Engineer: A lone phenylalanine sits among arginines, lysines and leucines at a mostly helical site on our target, an HxlR-type helix-turn-helix domain protein from a Thermoplasmata archaeon. The binder is a nanobody, numbered sequentially along its chain.

Target: MKTARALPGSPPCDFEATFELLGQKHVLVILRALLEKSPRRFNELQESVSVNTATLSDRLKRLENLGIIQRRALAVAPRRIEYRLTPMGRDLLKIFRTMMEWRRKYSAGTASRERMSRTRARPSPG

Starting nanobody: EVQLVESGGGVVQPGGSLRLSCVASRITVSDTFMAWYRQTPGNQRDWLATISLGGGTSYADSVKGRFTVSRDNAKNTVYLQMNSLRPEDTALYYCRDNVDDYWGQGTLVTVSS

Computed backbone of the complex, before any changes:
């Protein structure tokens, strides 16, 4: 007996975990660095993002566990580990385009905000 | 879907200059990460330069100081200015929309002495 409607589009737990991860410090900057150049080695990411080793390692593991990036150990001497966006990760990062469109659409609000700031900036500086 | 068309390749002597163009359609070049790559026969494509949505640029060490990526938003075009060209710069050059993972068909640059 079916007692409740299925709610199409309800995200599974993986979707909420993705939101939590993307909200963590450095995660979006790491993903931006991988959009800029992919693949990248750990030290290349560390230099680009300016983040300590433990934090970067944690973020990369979380991103890999969600399938957003892929860690690849190359069979060369010395061993070389590279990180890259997966197709799933690249699809997710299309949200950057929507964010850019949104910012562009409301860039005139920056001018409105400057006018409001002018009004409130009447208090004399020290 | 995104379409990218490269042009401006050709034959040039060592020390010479070329400017490559990449005209985009169905995407605004300032709303994505546009990159240049090159490929020699039998090798993978090598990253050269990227221009981000905010206009920030980055370069591979091998071309830093010699190559400049730029864009003209009115023409929806990304450029690669290549100066001080060397024989090892001979390759097929591609532009790429890194967000949508679309590639152009490439333009050939030959640097011969």
């Amino acid at each position: 007996m079916k007692t409740a409607r299925a709610l199409p589009g309800s995200p599974p737990c993986d979707f909420e975990a993705t939101f939590e991860l993307l909200g963590q410090k450095h995660v979006l900057v790491i993903l931006r660095a991988l959009l800029e150049k992919s693949p990248r080695r750990f030290n290349e990411l560390q230099e680009s993002v300016s983040v300590n080793t433990a934090t970067l390692s944690d973020r990369l593991k979380r991103l890999e566990n969600l399938g957003i990036i892929q860690r690849r150990a190359l069979a060369v001497a010395p061993r070389r580990i590279e990180y890259r966006l997966t197709p799933m990760g690249r699809d997710l990062l299309k949200i950057f385009r929507t964010m850019m469109e949104w910012r562009r659409k409301y860039s005139a609000g920056t001018a409105s905000r400057e006018r409001m700031s002018r009004t409130r900036a009447r208090p004399s500086p020290g | 879907e995104v379409q990218l068309v490269e042009s401006g390749g050709g034959v040039v002597q060592p020390g010479g200059s070329l400017r490559l163009s990449c005209v985009a359609s169905r995407i605004t070049v300032s709303d994505t990460f546009m990159a240049w790559y090159r490929q020699t026969p039998g090798n993978q494509r090598d990253w050269l330069a990227t221009i981000s949505l905010g206009g920030g640029t980055s370069y591979a060490d091998s071309v830093k100081g010699r190559f400049t990526v730029s864009r003209d938003n009115a023409k929806n075009t990304v450029y690669l200015q290549m100066n001080s060209l060397r024989p090892e710069d001979t390759a097929l050059y591609y532009c790429r929309d890194n967000v949508d993972d679309y590639w152009g068909q490439g333009t050939l640059v030959t640097v011969s002495s």

Analyst: All structures and binding effects here are computed, and experiments would have to confirm them.

Engineer: In the binder's CDR3, Asn98 hydrogen-bonds to the backbone of target Leu35. Is N98S a good or bad idea for binding?

Analyst: A good idea: predicted affinity rises. Serine keeps that bond, rests against Leu35 and adds a backbone hydrogen bond to target Arg90, although binder Ile27 loses touch with target Arg97. The shorter side chain probably lets the loop settle closer. This mutant becomes the parent sequence.

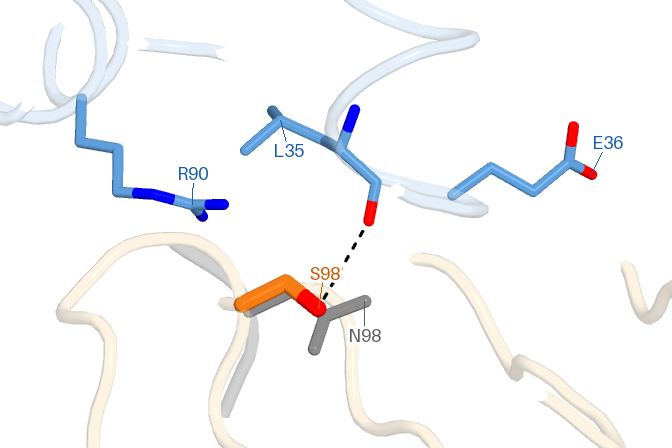
N98S beside target Leu35, Glu36 and Arg90, with the old side chain gray, the new one orange and target residues blue. In every panel, a dashed line is a polar contact in that particular model; the description keeps to bonds found in a majority of the models.

Engineer: Binder Phe33 in CDR1 lies against target Arg32, Leu35 and Glu36, and binder Asp101 in CDR3 against target Arg90. F33I+D101Q would impair recognition. True?

Analyst: True, predicted recognition is severely impaired, and no reliable binding pose emerges. Isoleucine lacks the flat ring and glutamine lacks the charge that complements arginine, but the pair cannot tell us which matters.

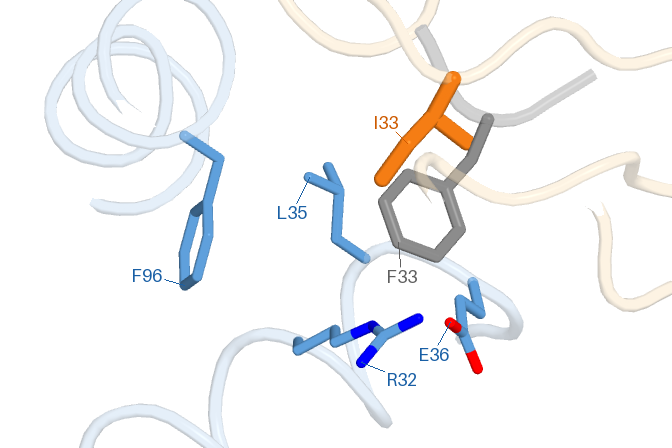
F33I with target Arg32, Leu35, Glu36 and Phe96.

Engineer: Binder Ser98 meets target Leu35 and Arg90, while binder Asp100 forms salt bridges with target Lys94 and Arg97. Does S98V+D100N bind less or more avidly than the parent sequence?

Analyst: Far less avidly, by prediction, with no dependable placement on the target. The mutant gives up both a hydrogen-bonding hydroxyl and a negative charge, and either loss could be responsible.

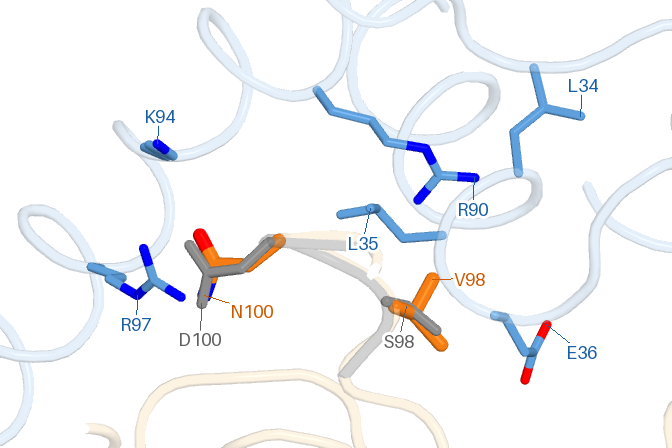
S98V+D100N laid onto the parent's pose, near target Leu35, Arg90, Lys94 and Arg97.

Engineer: Binder Thr32 in CDR1 only grazes target Arg97. If we make T32D, do we lose affinity?

Analyst: Yes, computed affinity falls. The aspartate forms a salt bridge with Arg97, and binder Ser52 gains a hydrogen bond to target Arg32. However, binder Ser30 and Asp31 lose their backbone hydrogen bonds to target Arg104 and Arg97, respectively. The new bridge seems to come at the cost of CDR1's alignment.

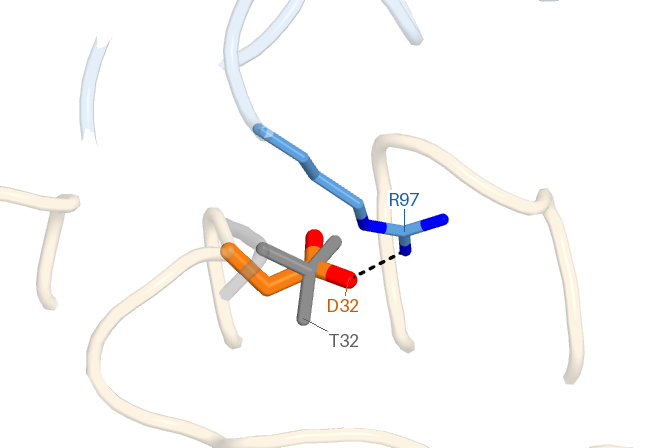
T32D next to target Arg97.

Engineer: Back to binder Phe33, which covers target Arg32, Leu35 and Glu36. How about F33H alone, good idea or bad?

Analyst: Bad: predicted binding drops sharply, and the pose becomes uncertain. Histidine is smaller and more polar. Since the isoleucine-containing mutant also fares poorly, I infer that this patch prefers a broad, nonpolar ring.

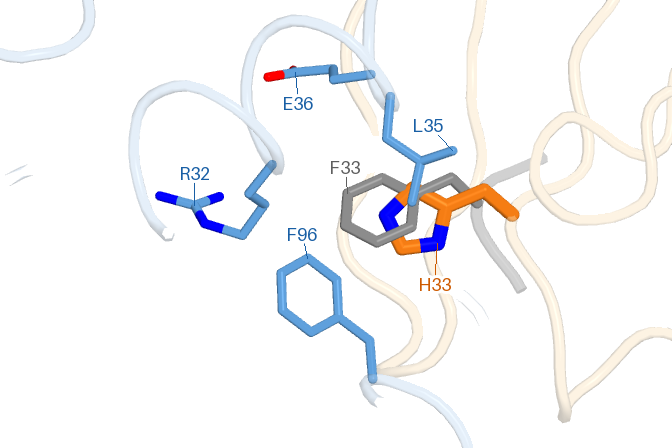
F33H with target Arg32, Leu35, Glu36 and Phe96.

Engineer: Binder Thr32 has just that light contact with target Arg97. I claim T32G would impair recognition. Is that so?

Analyst: It is, and the predicted damage is large. Glycine merely brushes target Met100, and the same CDR1 backbone bonds vanish as with aspartate. Threonine's branched side chain may hold the loop in shape, which would make it important despite so little direct contact.

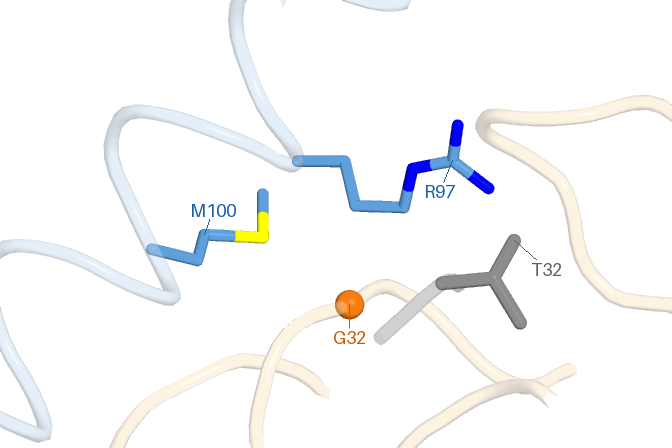
T32G near target Arg97 and Met100.

Engineer: In CDR2, binder Leu53 rests on target Met100. Would L53F bind less or more avidly than the parent sequence?

Analyst: About equally avidly, as modelled. The ring reaches target Phe96 as well as Met100, so this nonpolar patch appears to have room for it, but the added contact brings no clear benefit. Leucine stays for now.

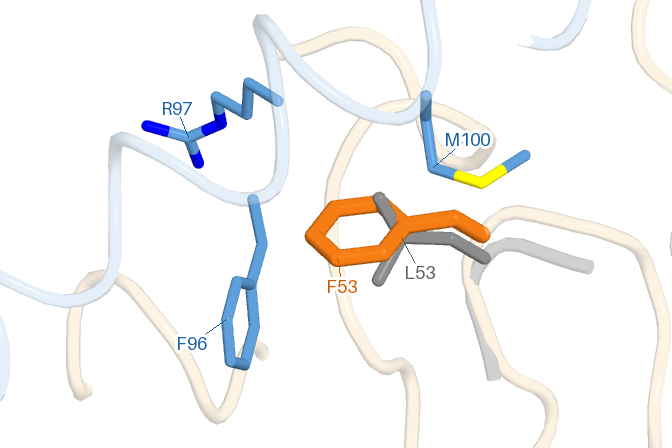
L53F with target Phe96, Arg97 and Met100.

Engineer: Binder Ser58, also in CDR2, lightly touches target Glu36. Does S58Y cost us affinity?

Analyst: Yes, predicted affinity falls steeply, and no trustworthy pose remains. Binder Thr50 also meets Glu36, so there may be too little space here for a tyrosine ring.

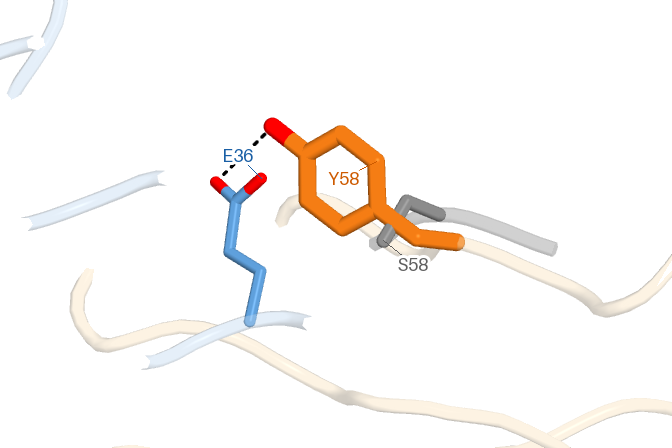
S58Y beside target Glu36.

Engineer: Binder Val99 in CDR3 nestles against target Leu35, Lys94 and Arg97. Is V99N a good or bad idea?

Analyst: A bad one; modelled binding drops. Asparagine contacts target Leu93 instead, and binder Phe33 and Leu53 reach it too. Binder Ser30 and Asp31 lose their bonds to target Arg104, and binder Asp100 its bridge to target Arg97. A polar amide probably suits this spot poorly, since leucine and the carbon stems of lysine and arginine line it.

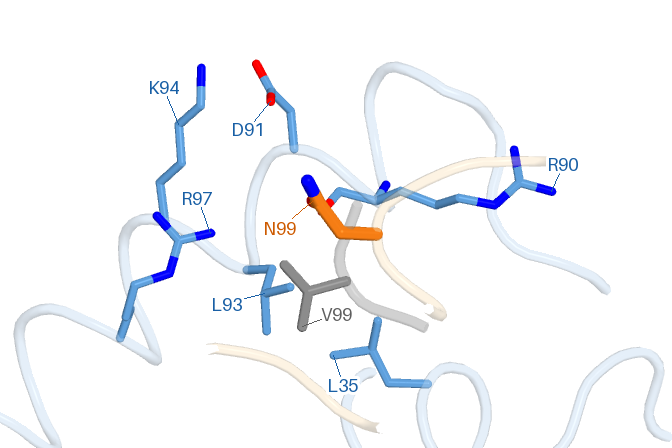
V99N among target Leu35, Leu93, Lys94 and Arg97.

Engineer: Binder Asp97 in CDR3 makes only faint contact with target Arg97. D97E would impair recognition. True?

Analyst: True, and heavily so in the prediction. Glutamate finds no stable partner on the target. Binder Phe33 gains contact with target Met100, but Ser30 and Asp31 in CDR1 lose their backbone bonds. The charge is unchanged, so the extra length may disturb how the loops sit together.

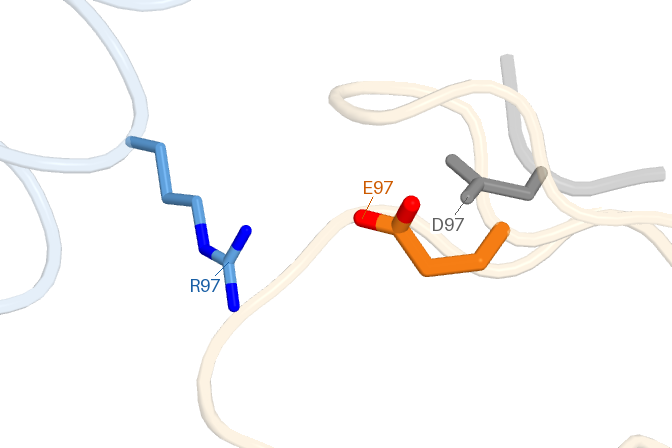
D97E near target Arg97.

Engineer: Again take binder Val99, against target Leu35, Lys94 and Arg97. Is V99L less or more avid than the parent sequence?

Analyst: More avid, according to the prediction. Leucine touches target Leu35, Leu93 and Lys94, and binder Phe33 now reaches target Phe96. A longer nonpolar side chain probably fills the space better than valine, without burying a polar group as asparagine might. V99L joins N98S in the parent sequence.

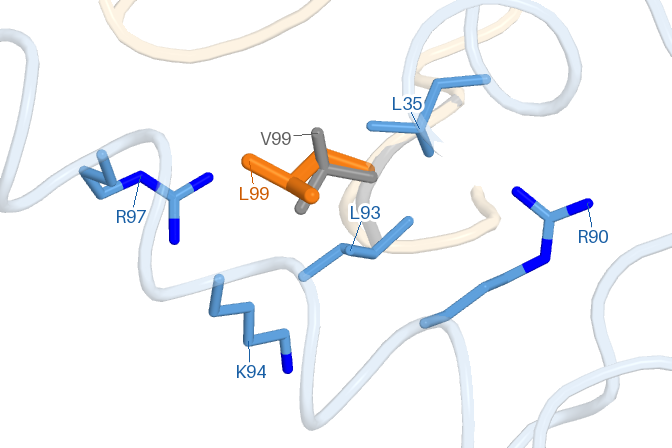
V99L among target Leu35, Leu93, Lys94 and Arg97.

Engineer: Binder Ser58 skims target Glu36, and binder Leu99 sits against target Leu35, Leu93 and Lys94. With S58K+L99E, do we lose affinity?

Analyst: Yes, a great deal of predicted affinity. Both form salt bridges, Lys58 with target Glu36 and Glu99 with target Arg97. Yet position 99 loses Leu35 and Lys94, binder Phe33 leaves target Phe96, and framework Trp47 loses its packing against target Glu36. The bridges may not repay the lost nonpolar contact, though neither change can be blamed alone.

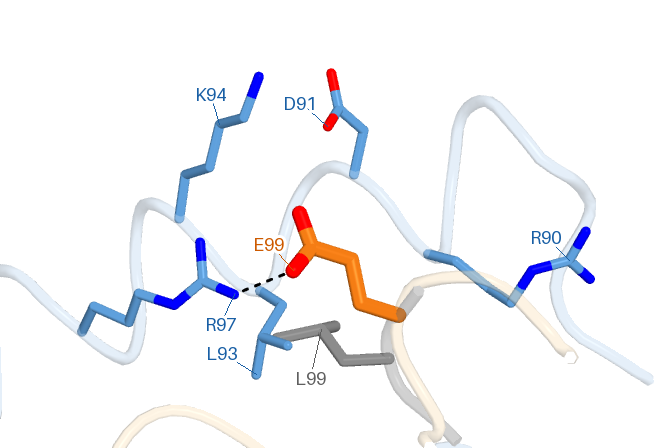
L99E with the parent laid onto the mutant's pose, near target Arg90, Leu93, Lys94 and Arg97.

Engineer: Binder Ser98 hydrogen-bonds to the backbone of target Leu35 and, through its own backbone, to target Arg90. Good idea or bad to make S98D?

Analyst: Bad; computed binding drops drastically, with no convincing pose. Aspartate cannot donate a side-chain hydrogen bond to a backbone carbonyl as serine or asparagine can, and nearby target Glu36 may repel it.

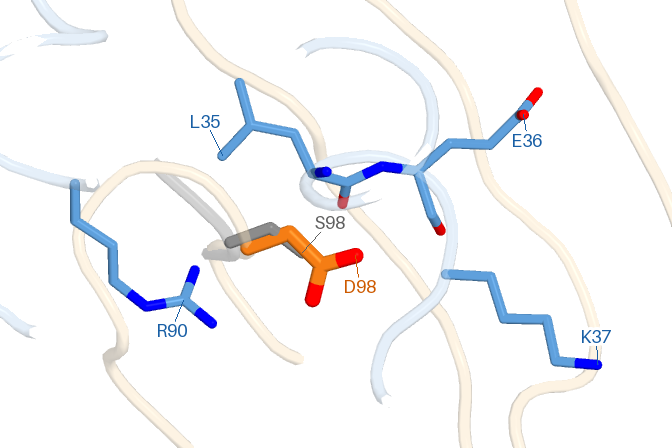
S98D laid onto the parent's pose, near target Leu35, Glu36, Lys37 and Arg90.

Engineer: Binder Ser52 in CDR2 hardly contacts target Arg32. Binder Leu53 now lies on target Phe96 and Met100, its backbone bonded to target Arg104. S52D+L53M would impair recognition. True?

Analyst: Not true; recognition is predicted to improve. Asp52 forms a salt bridge with Arg32, while Met53 keeps leucine's contacts and adds target Arg97. Some packing by binder Asp31, Phe33 and Trp47 is lost. The charge pairing and methionine's flexible reach could each help, and their shares are unknown. Both enter the parent sequence.

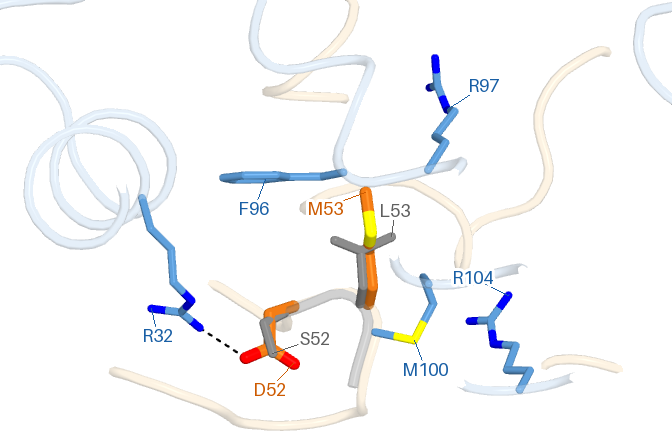
S52D+L53M with target Arg32, Phe96, Arg97, Met100 and Arg104.

Engineer: Binder Met53 spans target Phe96, Arg97 and Met100, with that backbone bond to Arg104. Does M53V bind less or more avidly than this parent sequence?

Analyst: Much less avidly, as computed. Valine retains only Met100, and the backbone bond goes. It is probably too short to cover a patch that leucine, phenylalanine and methionine can all span.

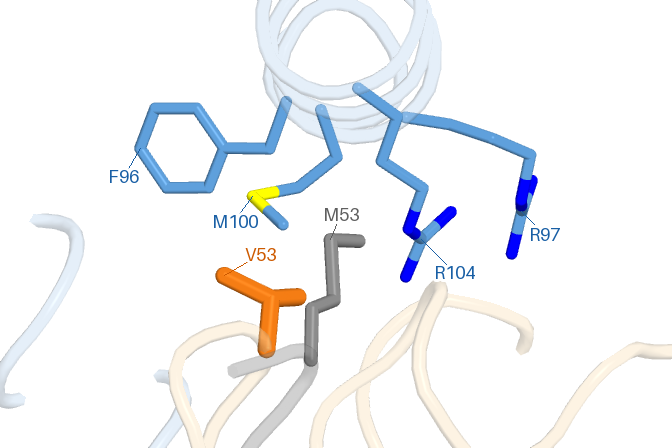
M53V with target Phe96, Arg97, Met100 and Arg104.

Engineer: If we replace the same binder methionine, on target Phe96, Arg97 and Met100, by making M53W, do we lose affinity?

Analyst: Yes, predicted affinity falls, though less than with valine. Tryptophan touches target Leu35, Phe96 and Met100 but gives up Arg97 and the backbone bond to Arg104. Phenylalanine's single ring is tolerated, so the double ring may be bulky enough to displace the loop.

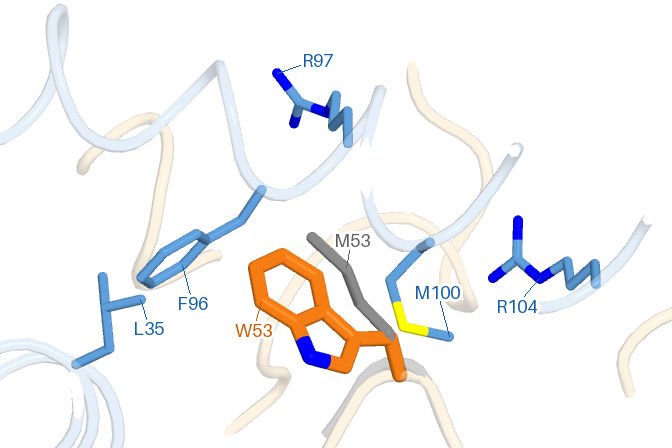
M53W with target Leu35, Phe96, Arg97, Met100 and Arg104.

Engineer: Binder Leu99 currently contacts target Leu35, Leu93, Lys94 and Arg97. Is L99Y a good or bad idea?

Analyst: A bad idea, since predicted binding drops. Tyrosine keeps all but Arg97 and hydrogen-bonds to target Arg90 and the Leu93 backbone, while binder Ser98 trades its Arg90 bond for one to Leu35. But the salt bridges from binder Asp31 to target Arg104 and binder Asp100 to target Arg97 break. Fitting the ring likely shifts the nanobody.

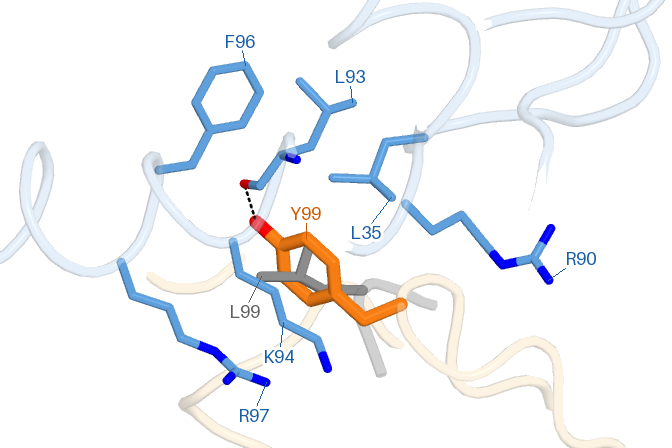
L99Y among target Leu35, Arg90, Leu93, Lys94 and Arg97.

Engineer: In the parent sequence, binder Ser98 has a backbone hydrogen bond to target Arg90. S98Q would impair recognition. True?

Analyst: True, modelled recognition suffers greatly. Glutamine keeps that bond, leans on target Leu35 and hydrogen-bonds to the backbone of target Glu36, while binder Phe33 regains target Phe96. Those contacts don't explain the decline, although serine does outperform every larger residue tried here.

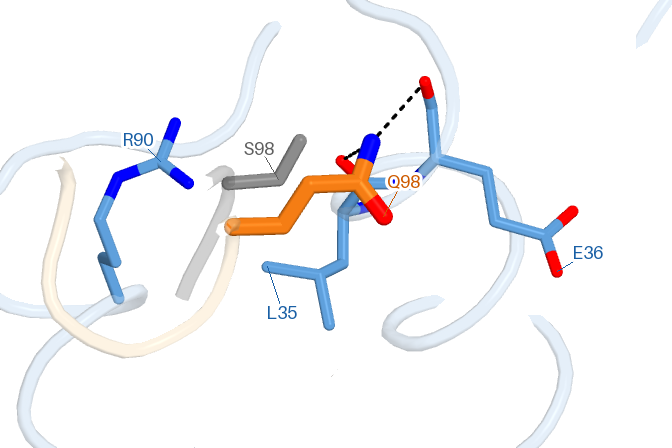
S98Q beside target Leu35, Glu36 and Arg90.

Engineer: Binder Arg26 in CDR1 has no lasting contact with the target. Would R26L bind less or more avidly than the parent sequence?

Analyst: About equally avidly, by prediction. Leucine makes no stable contact either, so the position seems to lie outside the interface. The parent sequence keeps arginine.

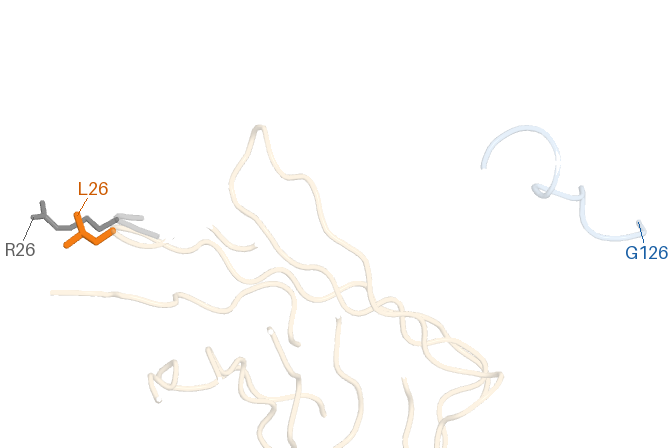
R26L with target Gly126.

Engineer: Which design comes out best overall?

Analyst: The one carrying S52D+L53M+N98S+V99L. It is predicted to bind far better than the starting nanobody, with a confidently modelled interface.

Its sequence is: EVQLVESGGGVVQPGGSLRLSCVASRITVSDTFMAWYRQTPGNQRDWLATIDMGGGTSYADSVKGRFTVSRDNAKNTVYLQMNSLRPEDTALYYCRDSLDDYWGQGTLVTVSS

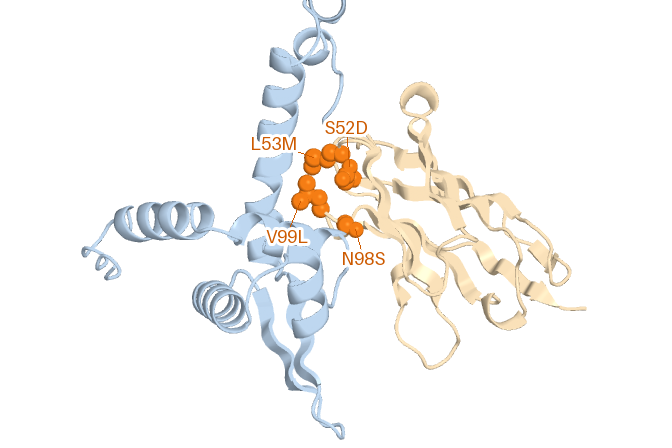
The whole final complex, with the target pale blue, the binder pale orange and side chains that differ from the start as orange spheres.

Engineer: What does this target want from a binder, then?

Analyst: The predictions favor well-fitted nonpolar side chains bordered by acidic ones. On the binder, that means Phe33 over target Arg32, Leu35 and Glu36, leucine at 99 against target Leu35 and Leu93, and a medium-sized hydrophobic residue such as methionine at 53 over target Phe96 and Met100. Around them, binder Asp31 pairs with target Arg104, Asp52 with target Arg32, and Asp100 with target Lys94 and Arg97, though none of these aspartates is tested alone.

They also favor small hydroxyl-bearing residues at binder positions 58 and 98, and keeping binder Thr32 and Asp97, which may support the loops. They argue against polar residues or tyrosine at 99, valine or tryptophan at 53, and added bulk at 58 or 98. Even on this positively charged site, a new salt bridge is not expected to pay if it costs nonpolar packing or CDR1's backbone hydrogen bonds.